Target: small ribosomal subunit protein uS11 from Mesomycoplasma hyopneumoniae.

Target sequence: MATNVKKVKKLRPKNVTVGIAHIHSSHQNTIISFTDKQGNVISWASSGSVGFKGTKKKTAYAATLATAAAAQKAREHGIREVIVELKGTGQGKEAARKQIITSGLNILLTKDVTPVPHNGTRPPRKWFKRQEKR

Starting nanobody (VHH), numbered sequentially along the chain: EVQLVESGGGVVQPGGSLRLSCAASGFTFSILVMYWYRQAAGIERELIASIDDGGIIKYVDSVKGRFTISRDNSENTMYLQMNSLRAEDTGLYYCAALVLTGPRISDFDRYWGQGTLVTVSS

Computed backbone of the complex, before any changes:
């Protein structure tokens, strides 16, 4: 089995591209998009595209499937490493992040940029990772 | 401009230990993540450990329990303590850093050191 033939094709300039994975998760939907550093979209998918029934249990599973689809397409475009930007409070956020790893992409950094409400509650440091900033 | 200088490589017997260092300099903004990669002969460079600016550490399975990464932010230096070394750990060990180059998270570049050779032989 010739395992190295594809490496010749991978010698295209800058085909090992670091991209940005944008995971936007709400209570009803998770959207995953892969962009380059300039913000040009390479691939995207949403949990809506795989979830026909809208049940809450499907939110994490649908996010996993959507992320797998978008990640495969991103890999076909040469993405192998990503910075992950998480936004939102939905249940699919962590499932999507984990699926990025399972899809064979290396996560260089994860940042949660979810905006924080003004209600004044101050939980422990771990909670800070859920805090949103504008 | 940004420079990463590795040190600490050498020849060691199986079961032995080495401590690698990587000193970073020349950056204007913060270092987001520091990494150790290794490259054995004829194999693609592989990530083996990382530590971010908040102290979150990740390892690949083949080094878990044997290697320990640490970071001294006051000296901008990362370390890799390698214990229980095996012949398959032989290779070039590269330091890498993801460095912020502007005020936005999308403003980053990754920089590489030149590598330090680790040889595990009986």
């Amino acid at each position: 089995m010739a395992t190295n033939v594809k490496k010749v094709k991978k010698l295209r300039p800058k085909n090992v591209t670091v991209g940005i994975a944008h995971i936007h998760s709400s209570h009803q939907n998770t959207i995953i998009s892969f962009t380059d550093k300039q913000g040009n979209v390479i691939s995207w998918a949403s949990s809506g595209s795989v979830g026909f029934k809208g049940t809450k249990k499907k939110t994490a599973y649908a996010a996993t499937l959507a992320t797998a689809a978008a990640a495969q397409k991103a890999r076909e475009h040469g993405i192998r490493e990503v910075i992950v930007e998480l936004k939102g409070t939905g249940q699919g956020k962590e499932a999507a992040r984990k699926q990025i790893i399972t899809s064979g992409l290396n996560i260089l950094l994860t940042k949660d940029v979810t905006p924080v409400p003004h209600n004044g509650t101050r939980p422990p440091r771990k909670w800070f990772k859920r805090q949103e900033k504008r | 401009e940004v420079q990463l200088v590795e040190s600490g490589g050498g020849v060691v017997q199986p079961g032995g230990s080495l401590r690698l260092s990587c000193a970073a300099s020349g950056f204007t903004f913060s270092i987001l993540v520091m990494y150790w990669y290794r490259q054995a002969a004829g194999i693609e460079r592989e990530l083996i450990a990382s530590i971010d600016d908040g102290g979150i550490i990740k390892y690949v399975d083949s080094v878990k329990g044997r290697f320990t990464i640490s970071r001294d932010n006051s000296e901008n230096t990362m370390y890799l303590q390698m214990n229980s070394l095996r012949a398959e750990d032989t290779g070039l060990y590269y330091c890498a850093a993801l460095v912020l180059t502007g005020p936005r998270i999308s403003d980053f570049d990754r920089y590489w050191g030149q590598g330090t050779l680790v040889t595990v032989s009986s």

None of these binders was made or assayed, so all structures and binding effects are predictions.

## Round 1

V33I/G54D/S106Y ranked lower than the starting design, which remained the reference. The mutations enlarged a hydrophobic residue in CDR1, added an acid to CDR2 and put an aromatic ring in CDR3. Neither design could be placed reliably on the target, so contacts could not explain the drop.

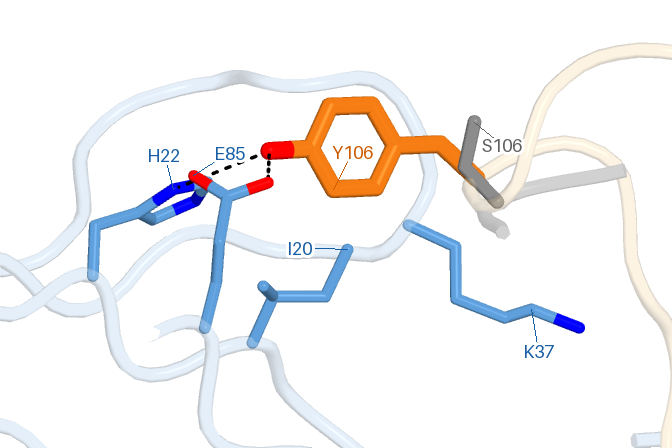
S106Y with target I20, H22, K37 and E85, showing the old side chain in gray, the new one in orange and target residues in blue. Here and below, any dashes link polar atoms that lie close in one sampled model; the text goes by what most predictions agree on, which may be fewer bonds.

## Round 2

The CDR3 pair L98F/R110F was predicted to be damaging and was dropped. Aromatic rings replaced an aliphatic side chain and a positive charge, but the binding mode stayed uncertain, leaving no structural explanation.

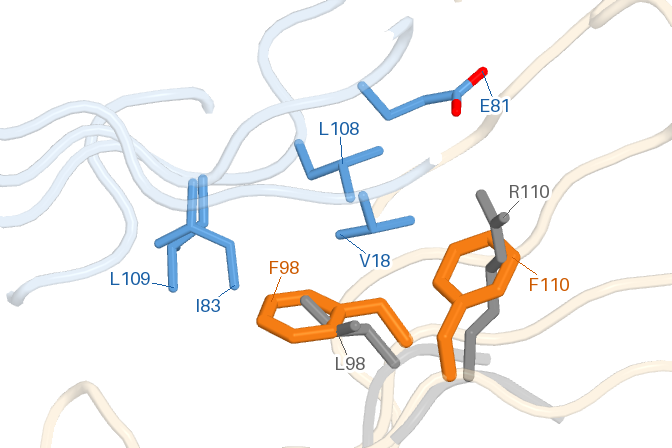
L98F/R110F with target V18, E81, I83, L108 and L109.

## Round 3

I57T/S106Y ranked about level with the reference and was not kept. The CDR3 tyrosine, now paired with a smaller, more polar CDR2 residue, again produced no dependable placement.

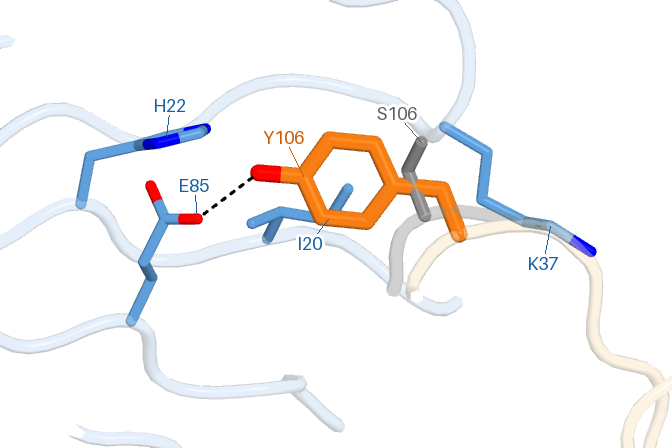
S106Y alongside target I20, H22, K37 and E85.

## Round 4

G54D/L100R ranked higher and became the reference. The nanobody now had a defined pose, in which D54 in CDR2 formed a salt bridge with target K111, a strand residue. R100 in CDR3 found no consistent partner. The new charge pair was a plausible contributor, but G54D had also been part of the lower-ranked design in round 1, so any benefit seemed to depend on the accompanying mutations.

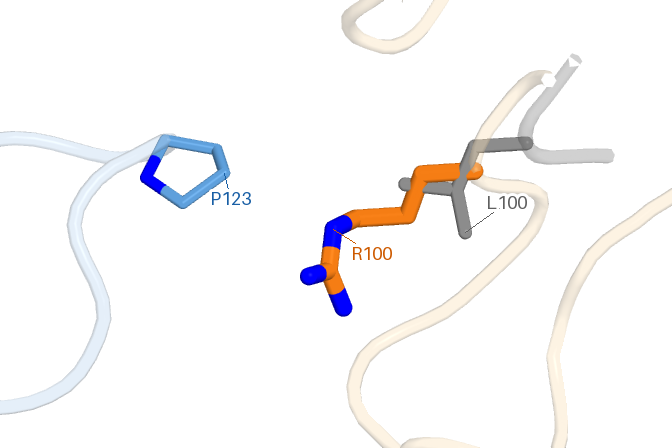
L100R with target P123.

## Round 5

V33I/D53S/I105Q was predicted to be damaging, and the reference stood. Binder V33 had rested against target L109, D53 in CDR2 had paired with target K111, and I105 in CDR3 had lain against target I83 and E85. The mutant lost its defined pose. Removing a salt bridge and placing a polar amide by a hydrophobic strand residue could each have hurt, as could the extra bulk at position 33.

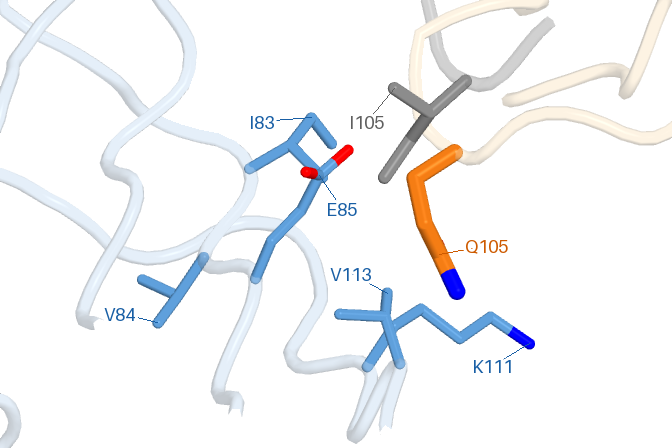
I105Q with target I83, V84, E85, K111 and V113.

## Round 6

L32V/S106V/R110K was predicted to be advantageous and was carried forward. Binder S106 had only grazed target I20 and K37, whereas valine settled against both, as suits a nonpolar group beside an isoleucine and a lysine's aliphatic stem. K110 preserved the arginine's salt bridge to target E81, while shortening residue 32 in CDR1 gave up contact with target L109.

The pose shifted, bringing framework Y37 against target E81, framework L47 against target N106 and binder I105 against target I20. This broader fit may explain the gain, though no single mutation could be credited.

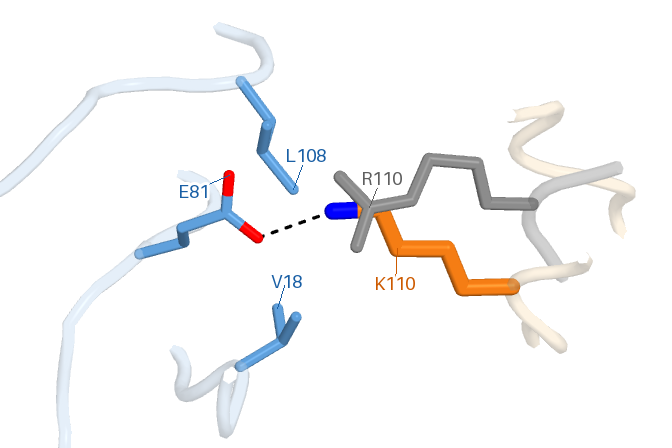
R110K with target V18, E81 and L108.

## Round 7

S30P/V32P/R100A ranked lower and was discarded. In the reference, binder R100 now leaned on target W127 and F128, contacts that alanine lost. The two CDR1 positions had no stable partner before or after, although prolines could have reshaped the loop. In the altered pose, binder V33 met target L109, but binder L98 left target I83 and binder K58 approached the similarly charged target R97. Lost packing and repulsion were both possible causes.

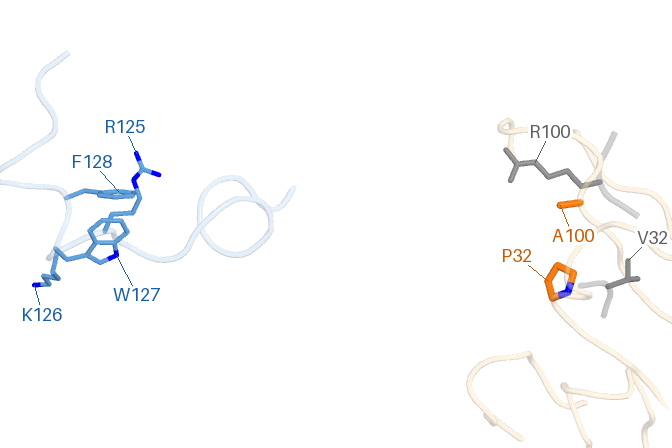
R100A/V32P with target R125, K126, W127 and F128.

## Round 8

R104F/V106Q/D107E, all in CDR3, was predicted to be tolerated, with no gain to displace the reference. Binder R104 and D107 had only brushed target W127. Afterwards, F104 lay against target R134 and E107 had no lasting contact. Q106 still reached target I20 and K37, suggesting that this position could accept a longer polar side chain. The pose also moved, bringing binder K58 near the positive charge of target R97.

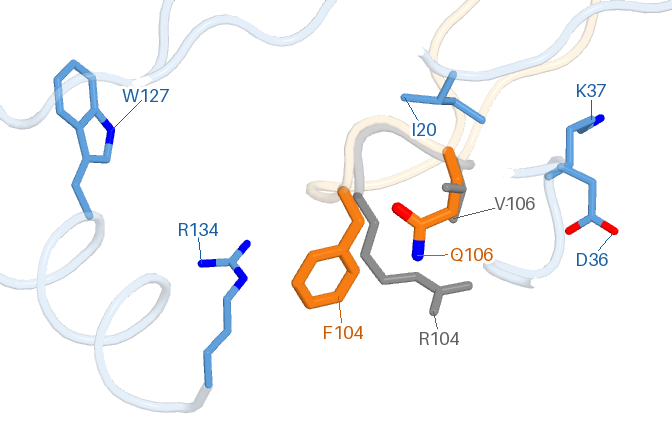
V106Q/R104F with target I20, D36, K37, W127 and R134.

## Round 9

With D52T/K58Y/R104V, the design ranked far lower and was set aside. It could no longer be positioned reliably, although D52 and K58 in CDR2 had made no stable target contact and binder R104 had only skimmed target W127. The direct contacts of these charged residues did not explain so large a loss.

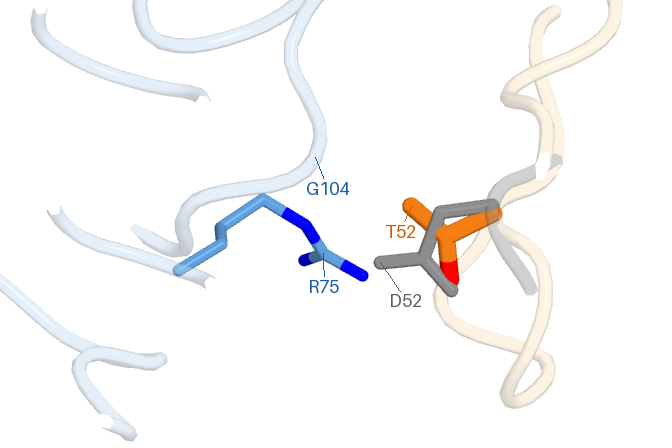
D52T with target R75 and G104, the old binder superimposed on the new pose.

## Round 10

I56D/V106Y ranked higher and took over as the reference. As the pose adjusted, binder Y106 kept the contacts with target I20 and K37 and extended to target H22 and G39, spanning a strand and the neighboring loop. Position 56 in CDR2 had no consistent partner in either form.

The ring's wider coverage was a plausible explanation, but I56D was not tried separately. Tyrosine at 106 had brought no gain in rounds 1 and 3, so it may have needed an already established interface.

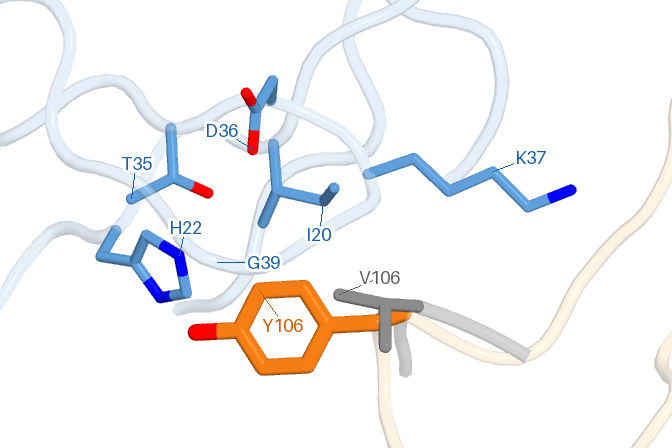
V106Y with target I20, H22, T35, D36, K37 and G39.

## Round 11

L98I/Y106S/K110R was predicted to be severely damaging and was rejected. Binder L98 had sat against target I83 and L109, Y106 had covered the patch around target I20, and K110 had paired with target E81 while touching target L108. No reliable pose remained. Losing the ring probably mattered, and the two conservative swaps may also have disturbed the fit by changing side-chain shape.

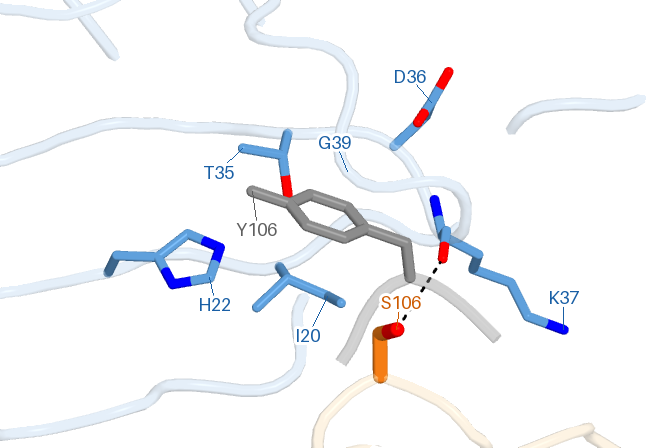
Y106S with target I20, H22, T35, D36, K37 and G39.

## Round 12

Y106S/F108Y ranked lower, leaving the reference unchanged. Serine retained target I20 and K37 but lost H22 and G39. Binder F108 had nestled among target V18, I20, K37 and I83. Tyrosine kept the backbone hydrogen bond to target K37 but lay against target I83 and L109, perhaps because its hydroxyl suited the original, largely nonpolar site poorly.

The shifted pose added a salt bridge from binder E44 to target R80, and hydrogen bonds from binder G42 and S50 to target R12 and R134, respectively. These apparently did not compensate.

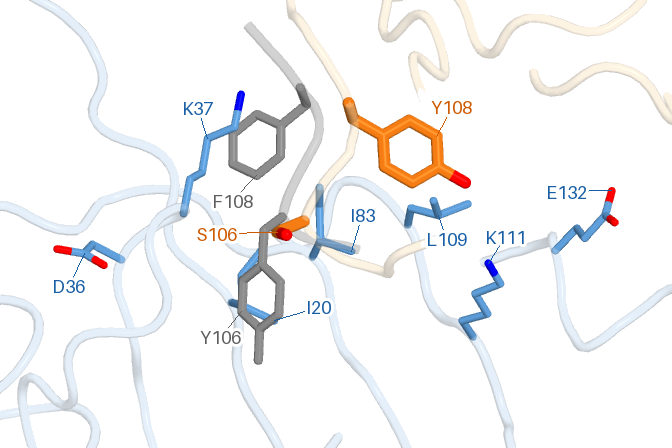
F108Y/Y106S with target I20, D36, K37, I83, L109, K111 and E132.

## Round 13

Y106I/F108R ranked far lower and was not adopted. Both rings that had covered target I20 and K37 were gone, and the placement became uncertain. Arginine was probably a poor match for hydrophobic target V18, I20 and I83 and positively charged K37, though its effect could not be separated from that of Y106I.

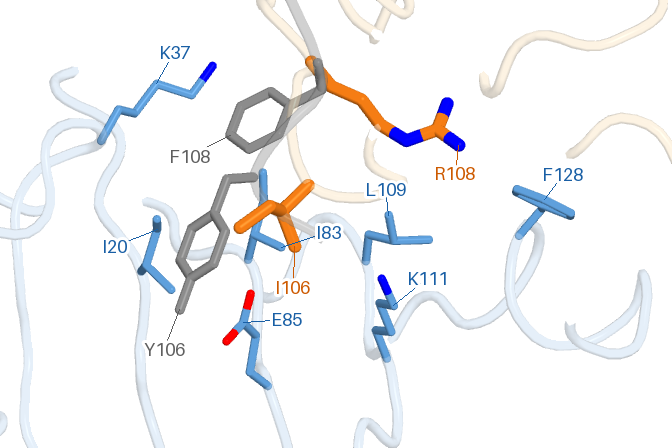
Y106I/F108R with target I20, K37, I83, E85, L109, K111 and F128, the old binder superimposed on the new pose.

## Round 14

Y106S/K110R was predicted to be strongly damaging, so the reference was retained. Serine again lost target H22 and G39, while arginine held the salt bridge to target E81 but lost contact with target L108. As the pose moved, binder L98 came away from target I83 and L109, and binder I105 from target I20. New salt bridges, from binder E1 to target K10 and binder E44 to target R80, seemed a poor exchange for that packing. This also showed that a large drop like that of round 11 did not require L98I.

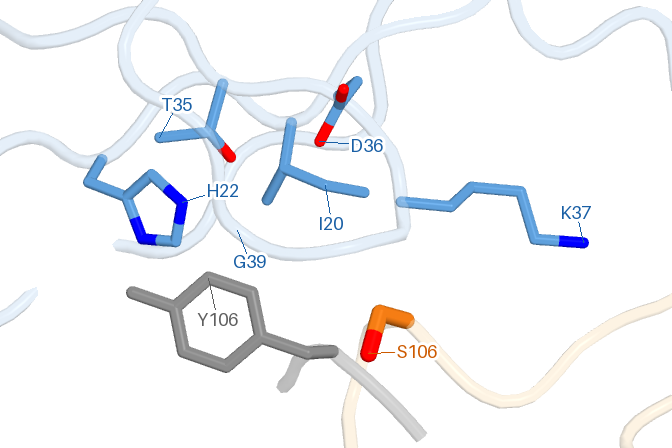
Y106S alongside target I20, H22, T35, D36, K37 and G39.

## Final design and lessons

The best design came from round 10 and carried L32V/G54D/I56D/L100R/S106Y/R110K. It ranked far higher than the start, and its interface was predicted with moderate confidence.

Final sequence: EVQLVESGGGVVQPGGSLRLSCAASGFTFSIVVMYWYRQAAGIERELIASIDDDGDIKYVDSVKGRFTISRDNSENTMYLQMNSLRAEDTGLYYCAALVRTGPRIYDFDKYWGQGTLVTVSS

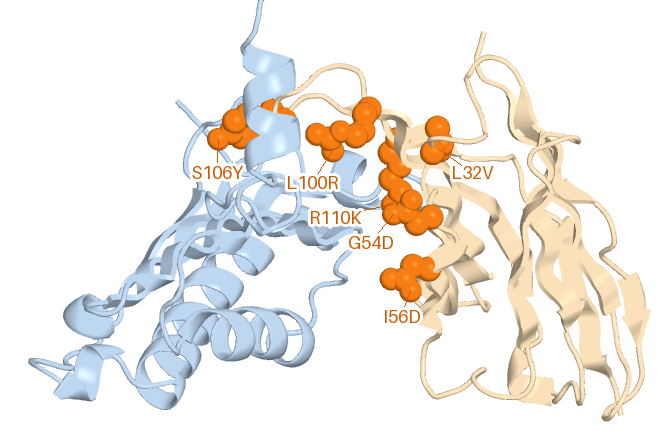
The final complex, with the target in pale blue, the binder in pale orange and side chains that differ from the start as orange spheres.

The predictions favored a CDR3 that covered the target's hydrophobic strand residues. Binder L98 met target I83 and L109, binder I105 reached target I20 and I83, and binder F108 sat among target V18, I20 and I83. Once that pose was established, tyrosine appeared the best choice at 106, extending the coverage to target H22 and G39.

Complementary polar groups bordered this patch. Binder D109 paired with target K37, and binder K110 and Y37 both engaged target E81. Binder Y35 hydrogen-bonded to the backbone of target L108, and framework L47 added packing against target N106. Binder R100 remained a possible weakness, close to the like charge of target K111.

Because mutations always came in groups, preferences at single positions remained inferences. The predictions disfavored combinations that shrank Y106 to serine, put a hydroxyl or charge at 108, made 105 polar or restored arginine at 110. They favored preserving the aliphatic and aromatic center, with matched charges beside it, over trading it for peripheral salt bridges.